Designing a minibinder against TsaE

The starting design is an 82-residue minibinder modelled against the tRNA threonylcarbamoyladenosine biosynthesis protein TsaE from Gemmatimonadota. All structures and binding outcomes here are computed predictions, not experimental measurements.

Target: MTRPLVPALAADSRLVLDEDELRQWGIRFGQAAVAPLVVTLSGDLGAGKTTLAQAICAGYGVSDAVTSPTYALVQEYLSPRSVVYHIDLYRLESEKQLTNIGWDEIVSGNGLVIIEWPERAGERLPPHVPIALEYEPGDPTRRILLAG

Starting design: QIPPALAIIKGPSATLTLEVDGDPVEVRVSVRRDADGRPRVSAVASADSDWEVVEARAGVSEDADDGSIIAVINPRFRKRPQ

Modelled complex:
Amino acid sequence: MTRPLVPALAADSRLVLDEDELRQWGIRFGQAAVAPLVVTLSGDLGAGKTTLAQAICAGYGVSDAVTSPTYALVQEYLSPRSVVYHIDLYRLESEKQLTNIGWDEIVSGNGLVIIEWPERAGERLPPHVPIALEYEPGDPTRRILLAG
Amino acid sequence: QIPPALAIIKGPSATLTLEVDGDPVEVRVSVRRDADGRPRVSAVASADSDWEVVEARAGVSEDADDGSIIAVINPRFRKRPQ
């Protein structure tokens, strides 16, 4: 059994970024992404998970406006490179909701899957690239991005 | 199947530690440029490891300002013969 992705932690696994730098980083990540890929975005409410999701989608070639799916749990977008699913589990109430949205088909398919609040998926979380965002203590304009 | 690995590379290479069947495996990810000047990456497991990389597909993005590279790598491993 292999672990979820362990990024190049020896390189720069911890970055302190303002909002523009976060957006730029997300665009570059999206440009490098190769489907099938599951990416999880965890961390503090308001730390930039949706901003990062939008940037990743943009870098991956999604031209549509990307918004948080919230109550719908999932939004589907198209890129020339593949289908893209943006999933936000903040309002997840039961594991049945995952089945109802077609979770297994989505996470094992051939697209890019971006999951906010991945801890809510529990044992149903597939192998993935984990990214976490935390507030920078004492500086509300910056956050810490942890890839790993 | 091994999940994709993320490498952030600021020089000629970076080293990742991946887990393969419970074993930590050090993998060197190296950057080279093809004939068109585009960055490409390759992945090689440490010679001391019981595992070798037999294929590593990667997507790459280079920062125009500082030259750093984000690589998303799909390594495939095989146990070395003893």
């Amino acid at each position: 059994m292999t672990r979820p992705l362990v990024p190049a932690l020896a390189a720069d696994s911890r970055l302190v970024l303002d909002e523009d730098e976060l957006r730029q980083w997300g665009i570059r990540f999206g440009q490098a992404a190769v489907a099938p890929l599951v990416v999880t975005l965890s961390g503090d409410l308001g730390a930039g998970k949706t901003t990062l999701a939008q940037a990743i989608c943009a870098g991956y070639g999604v031209s549509d406006a990307v918004t948080s799916p919230t109550y719908a749990l999932v939004q589907e977008y198209l890129s020339p490179r593949s289908v893209v699913y943006h999933i936000d589990l903040y309002r997840l109430e039961s594991e049945k909701q995952l089945t109802n949205i077609g979770w297994d088909e989505i996470v094992s398919g051939n697209g890019l899957v971006i999951i906010e609040w991945p801890e809510r998926a529990g044992e149903r979380l597939p192998p993935h690239v984990p990214i976490a965002l935390e507030y920078e203590p004492g500086d509300p304009t910056r956050r810490i991005l942890l890839a790993g | 199947q091994i999940p994709p690995a993320l490498a952030i590379i600021k020089g000629p290479s970076a080293t990742l530690t991946l887990e393969v069947d419970g074993d930590p495996v050090e993998v060197r990810v190296s950057v080279r440029r093809d004939a068109d000047g585009r960055p490409r990456v390759s992945a090689v497991a440490s010679a001391d490891s019981d595992w070798e990389v037999v294929e590593a597909r990667a997507g790459v993005s280079e920062d125009a300002d500082d030259g750093s590279i984000i690589a998303v790598i799909n390594p495939r491993f095989r146990k070395r013969p003893q």

The binder lays Ile70 and Val72, from its sixth strand, across a target helix bearing Trp25, Arg28, Phe29 and Ala32. Binder Leu6 also meets Phe29, while Pro4 rests on target Leu37 and Val129. Around this nonpolar patch, binder Ser61 hydrogen-bonds to target Gln31, Asp63 pairs with target Arg28, and Lys10 pairs with target Asp12. Each candidate is made from, and compared with, the best design so far, called the parent sequence.

1. What does Arg40Val do in the binder's fourth strand? The candidate ranks about level with the parent sequence, which stays. Neither side chain keeps contact with the target. The salt bridge from binder Lys10 to target Asp12 disappears, apparently at little cost.

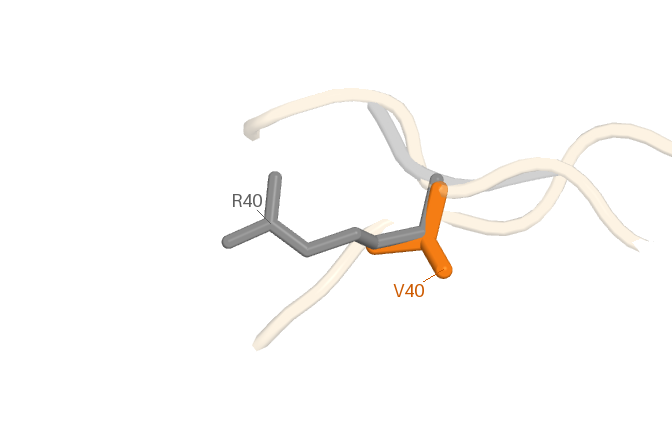
Arg40Val has no target residue near enough to draw; in close-ups, the old side chain is gray, the new one orange and the target's residues blue. The close-ups each come from a single predicted structure, whose polar contacts are dashed; the text follows the consensus of the predictions, so the two can differ.

2. How does Ile8Glu fare in the first strand? The ranking hardly moves, and the change is not kept. Isoleucine rests against target Asp12, whereas glutamate only grazes target Leu15 and Trp25. Elsewhere, binder Leu16 gains target Ala10, and Ile70 loses target Ala32. Position 8 seems peripheral enough to accept a charge.

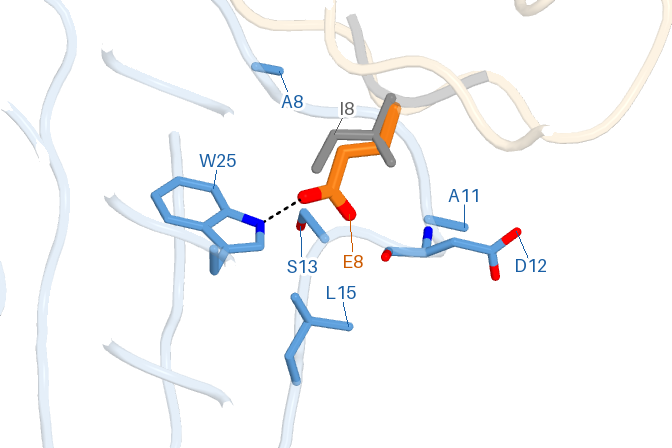
Ile8Glu is shown with target Asp12, Leu15 and Trp25.

3. What happens when Glu62Ile, in a loop, joins Val72Ala, in the sixth strand? This candidate ranks far lower and is dropped, with no reliable placement on the target. Glu62 only brushes target Arg28, but Val72 packs against target Phe29, Ala32, Ala33 and Leu37. Alanine could leave a hollow there, though the two effects cannot be separated.

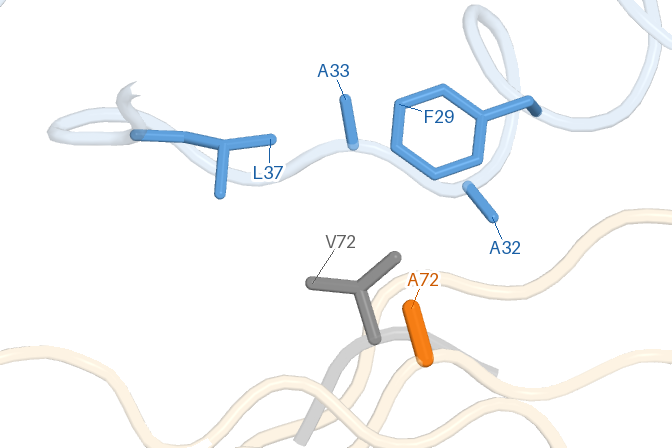
Val72Ala, overlaid on the earlier pose, is shown with target Phe29, Ala32, Ala33 and Leu37.

4. And Leu18Phe in the second strand, with Asp21Ile in a loop? The pair ranks much like the parent sequence and is set aside. Neither position holds a lasting contact before or after, so the added nonpolar surface appears to find no partner.

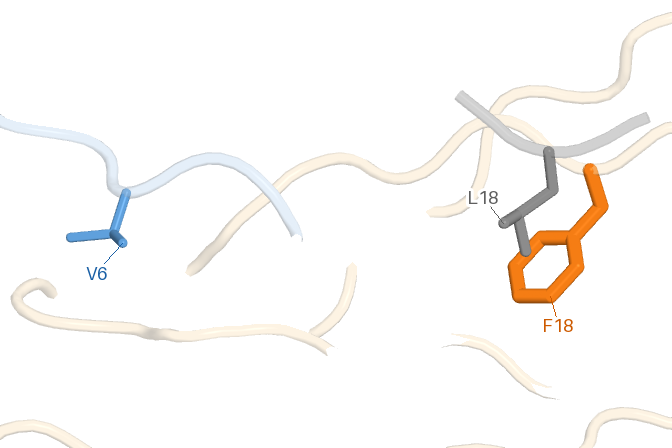
Leu18Phe is shown with target Val6.

5. What about two aromatic substitutions, Leu6Trp in the first strand and Val60Phe in the fifth? They rank far lower and are discarded. In the parent sequence, Leu6 sits against target Phe29, and Val60 skims target Gln31 and Ala32. The candidate has no dependable pose. Either ring might crowd the interface.

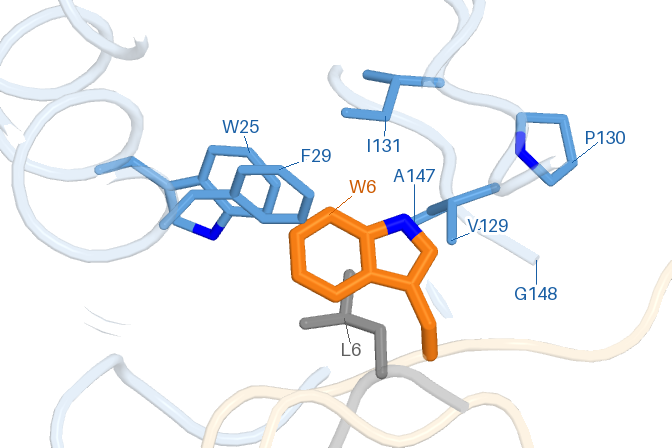
Leu6Trp is shown with target Trp25, Phe29, Val129 and Ala147.

6. Does Ala5Val, in the first strand, alter the ranking? Not appreciably, so alanine stays. Neither residue engages the target steadily, which may explain why the extra bulk matters little. Binder Leu16 picks up target Pro7, while Ser61 and Ile70 lose packing against target Gln31 and Ala32, respectively.

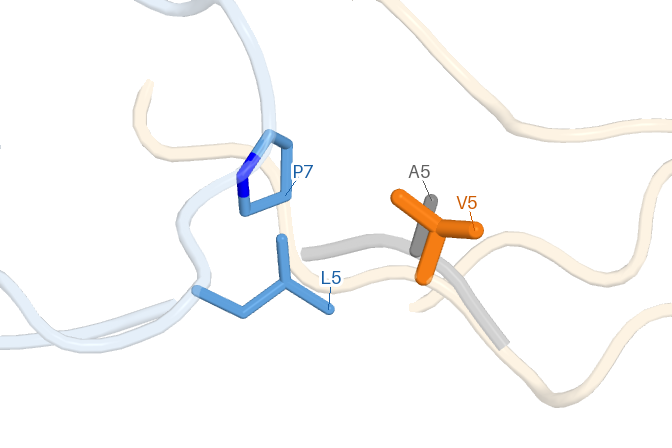
Ala5Val is shown with target Leu5 and Pro7.

7. Where does Gly59Met, in the fifth strand, place the candidate? Far lower than the parent sequence, which is retained. Glycine lies just within reach of target Ala32 and Val34, and with methionine the model finds no convincing arrangement. A long side chain probably lacks room where the binder's backbone passes so close.

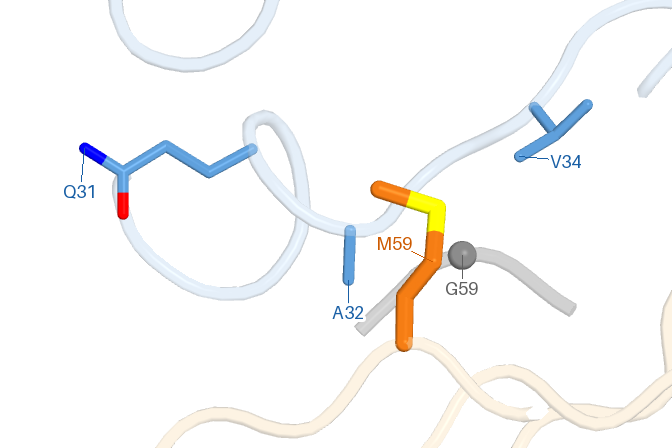
Gly59Met is shown with target Gln31, Ala32 and Val34.

8. What follows from Lys10Tyr in a loop and Ile70Gln in the sixth strand? The candidate ranks much lower and is abandoned, its placement uncertain. Tyrosine cannot form lysine's salt bridge to target Asp12, and glutamine puts a polar amide where isoleucine covers target Trp25, Arg28, Phe29 and Ala32. Since the first candidate loses that bridge harmlessly, position 70 is the likelier cause, though it is not tested alone.

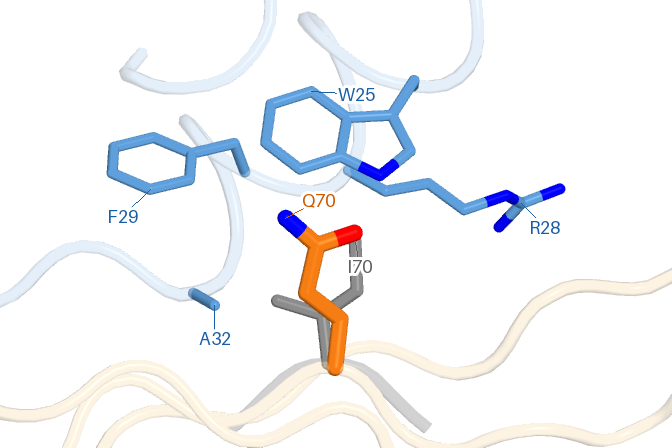
Ile70Gln is shown with target Trp25, Arg28, Phe29 and Ala32.

9. How do Ala7Lys, in the first strand, and Asp63Ser, in a loop, fare together? They rank far lower, and neither is kept. Ala7 has no regular partner, whereas Asp63 packs against target Arg28 and pairs with its charge. No trustworthy pose emerges. Losing that pairing is a plausible cause, but the new lysine may contribute.

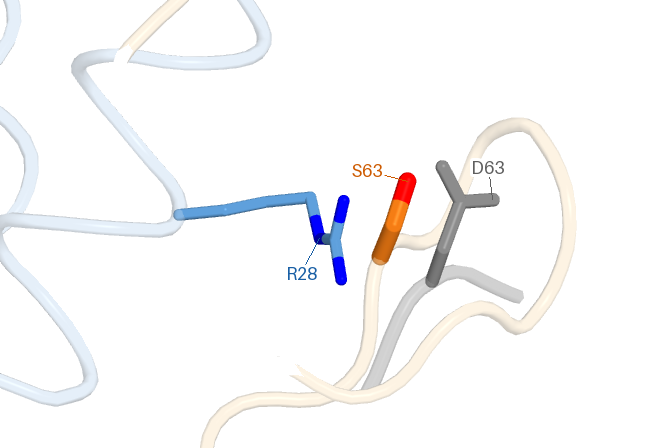
Asp63Ser, overlaid on the earlier pose, is shown with target Arg28.

10. What does Leu6Asn do by itself? It ranks lower, so leucine remains. Leucine offers target Phe29 a hydrocarbon surface, and the polar replacement leaves the complex without a well-defined pose. Alongside the tryptophan candidate, this suggests a preference for a medium-sized nonpolar side chain.

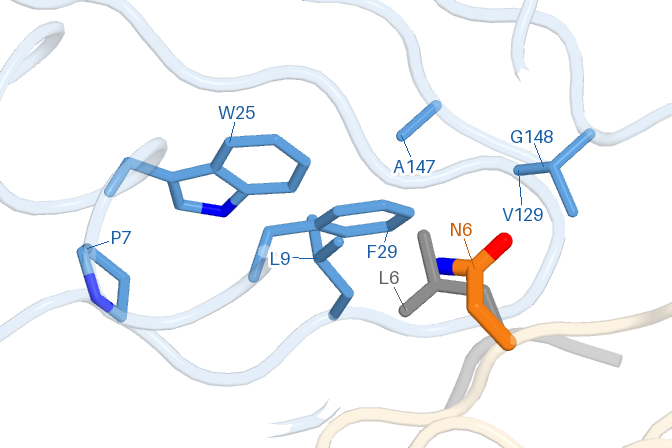
Leu6Asn is shown with target Trp25, Phe29 and Val129.

11. What of Pro4Leu, in the loop near the binder's amino terminus? The candidate ranks far lower and is not adopted. Proline nestles against target Leu37 and Val129, while the leucine version cannot be placed with confidence. Both are nonpolar, so proline's compact shape or its restraint on the backbone probably matters.

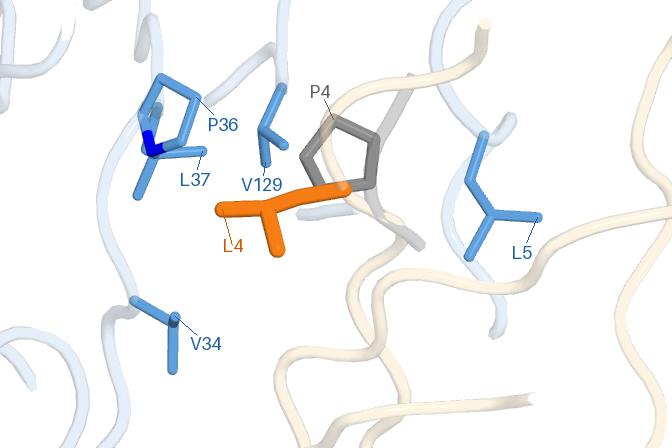
Pro4Leu is shown with target Pro36, Leu37 and Val129.

12. How does Val60Leu compare? It ranks roughly the same, and valine stays. Both side chains only skim target Gln31 and Ala32. The binder shifts and Lys10 loses its salt bridge to target Asp12, yet a little more length seems tolerable here.

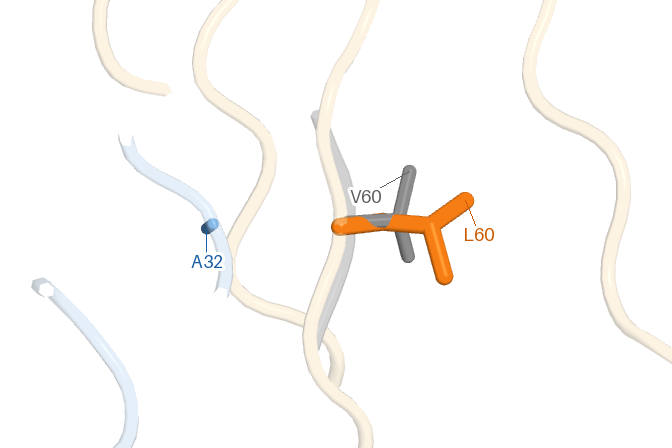
Val60Leu is shown with target Ala32.

13. What is the effect of Ser61Tyr, in the loop after the fifth strand? This candidate ranks far lower and is dropped. Serine fits against target Arg28, Gln31 and Ala32, hydrogen-bonding to Gln31. Tyrosine yields no credible pose, probably because its ring is too large to sit so near the helix.

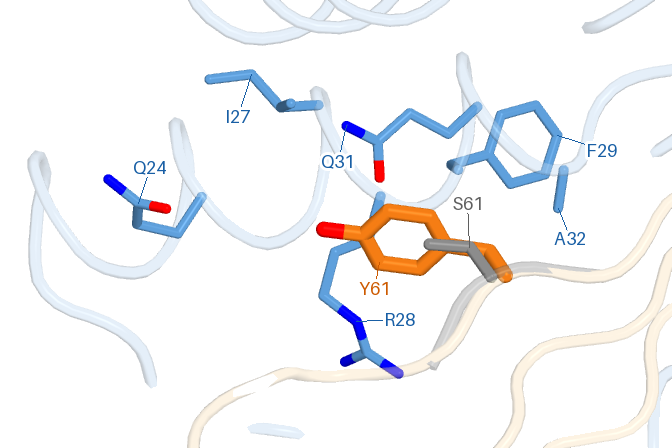
Ser61Tyr, overlaid on the earlier pose, is shown with target Arg28, Gln31 and Ala32.

14. And Glu62Asp, in the same loop? It ranks far higher and becomes the parent sequence. Glutamate only brushes target Arg28, whereas aspartate packs against target Gln31 and hydrogen-bonds to it, including through the backbone. Binder Ala64 gains packing on Arg28, while Ser61 gives up Gln31 and Lys10 loses its salt bridge. The charge is unchanged, so the shorter side chain probably suits the loop's fit against the helix.

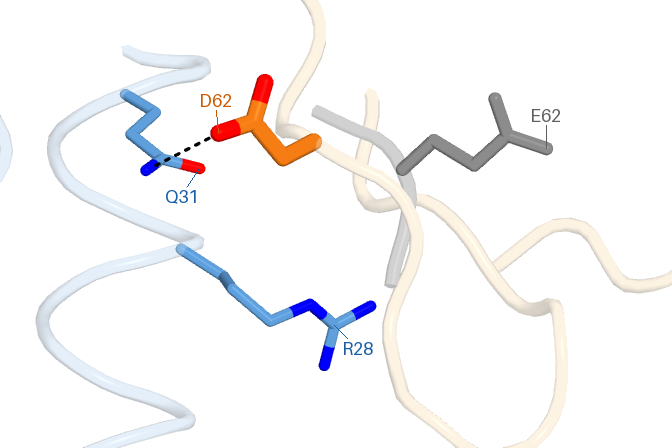
Glu62Asp is shown with target Arg28 and Gln31.

15. With Asp62 in place, what does Ser61Ala do? The candidate ranks far lower, so serine stays. Alanine keeps the packing on target Arg28 and adds Ala32. However, binder Asp62 loses its backbone hydrogen bond to target Gln31, Arg57 its bond to target Ala35, and Pro4 its contact with target His128. Removing the hydroxyl seems to disturb how this version sits as a whole.

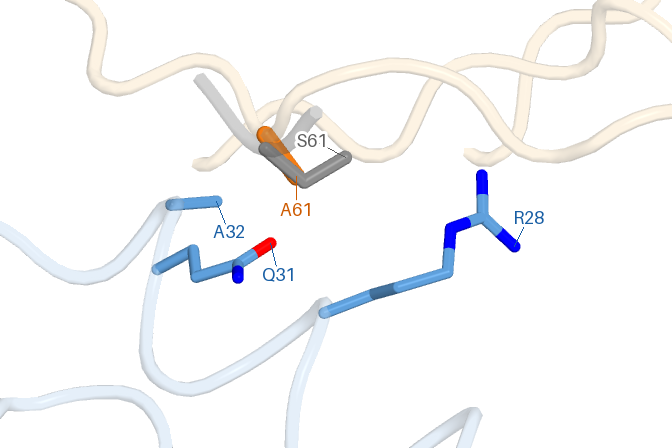
Ser61Ala is shown with target Arg28, Gln31 and Ala32.

16. How does Arg57Tyr fare in the fifth strand? It ranks much lower and is discarded. Arginine hydrogen-bonds to the backbone of target Ala35, while tyrosine finds no stable contact. Binder Pro4 also loses target His128, and Asp62 loses a hydrogen bond to target Gln31. Arginine's long, flexible donor may help hold the binder in position.

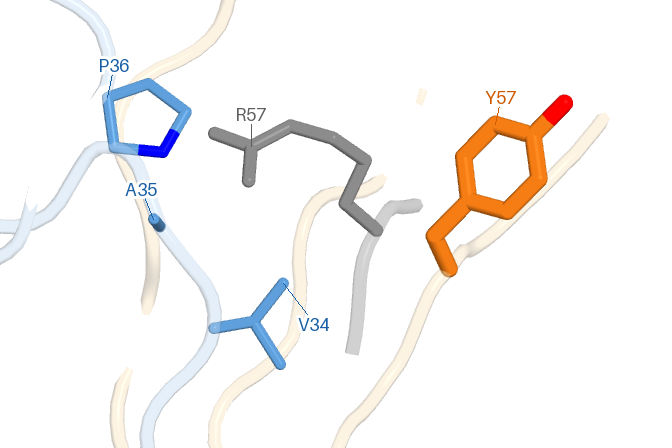
Arg57Tyr is shown with target Val34, Ala35 and Pro36.

17. What comes of pairing Pro3Gln with Ile70Met? The candidate ranks higher, and both changes enter the parent sequence. Pro3 packs on target Val6 and Pro127; glutamine instead hydrogen-bonds to the backbone of target His128. Methionine keeps isoleucine's contacts with target Trp25, Arg28 and Phe29, but not Ala32. As the binder shifts, Val72 gains target Ala33 and Asn74 bonds to the backbone of target Pro36, while Leu6 loses target Val129 and Asp62 its hydrogen bonds to Gln31. The new polar contacts or methionine's flexibility may help, but neither change can be credited alone.

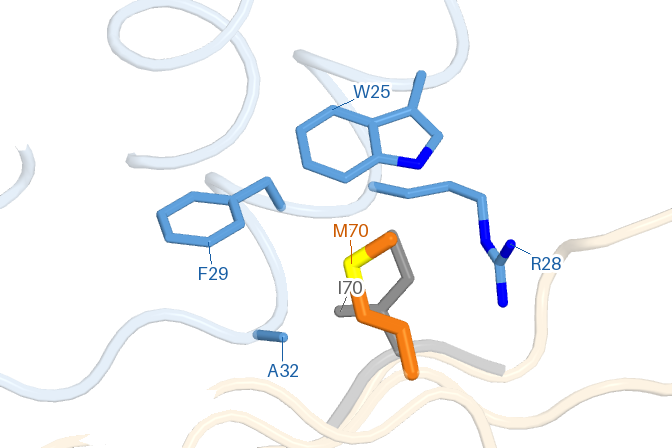
Ile70Met is shown with target Trp25, Arg28, Phe29 and Ala32.

18. What does Ser68Arg do in the loop before the sixth strand? The ranking is essentially unchanged, and serine is retained. Serine makes a backbone hydrogen bond with target Arg28, whereas arginine has no persistent contact. That bond appears dispensable in this setting.

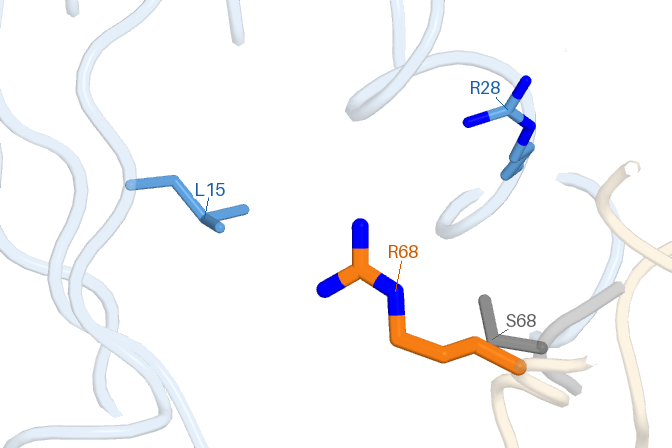
Ser68Arg is shown with target Leu15 and Arg28.

19. How does Ser61Ala fare alongside Gln3 and Met70? Here it ranks higher and is carried forward. Both residues pack on target Arg28, but binder Asp62 now regains its hydrogen bonds to target Gln31 and adds a backbone bond with Arg28. Alanine may let the loop settle better in the shifted pose. The opposite result in candidate 15 shows that its effect depends on the rest of the binder.

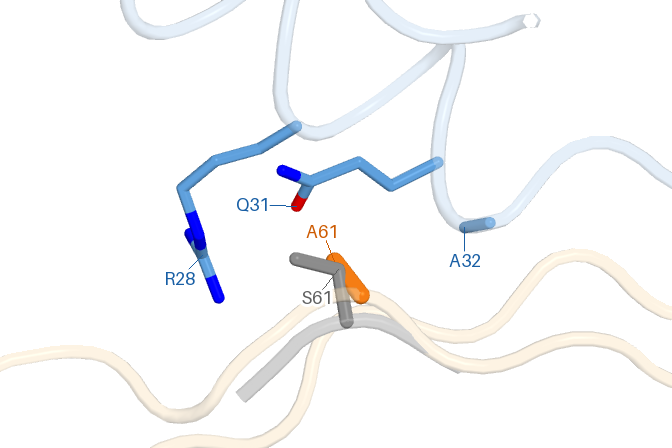
Ser61Ala is shown with target Arg28, Gln31 and Ala32.

The best design overall carries Pro3Gln, Ser61Ala, Glu62Asp and Ile70Met. It ranks far higher than the start, and its interface is predicted with confidence.

Final design: QIQPALAIIKGPSATLTLEVDGDPVEVRVSVRRDADGRPRVSAVASADSDWEVVEARAGVADDADDGSIMAVINPRFRKRPQ

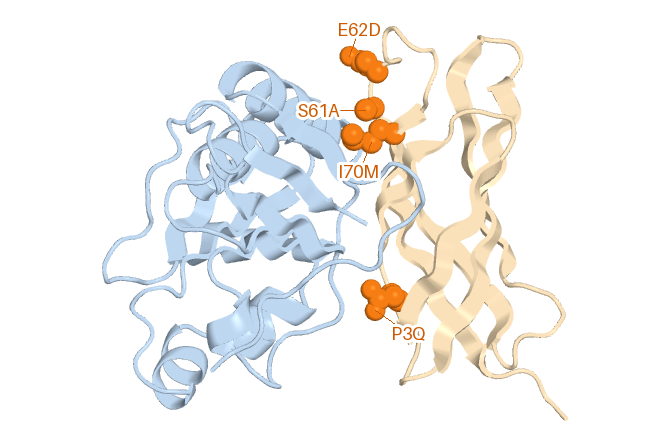
The final complex shows the target in pale blue, the binder in pale orange and the side chains that differ from the start as orange spheres.

What does this target want from a binder? The predictions favor nonpolar cover for target Trp25, Phe29, Leu37 and Val129, supplied by a compact proline at binder position 4 and medium-sized side chains at Leu6, Met70 and Val72. Beside the helix, they favor aspartate at binder position 62 to engage target Gln31, and a small residue at 61, with serine or alanine preferred according to the pose. At the rim, binder Arg57, Gln3 and Asn74 reach the backbone of target Ala35, His128 and Pro36, respectively, although only Arg57 is tested alone.

The predictions argue against bulk at binder positions 59 and 61, a polar amide at 6, and replacing Pro4 with leucine or Arg57 with tyrosine. Less certainly, because the evidence comes from paired changes, they discourage shrinking Val72, making position 70 polar or removing the charge of Asp63.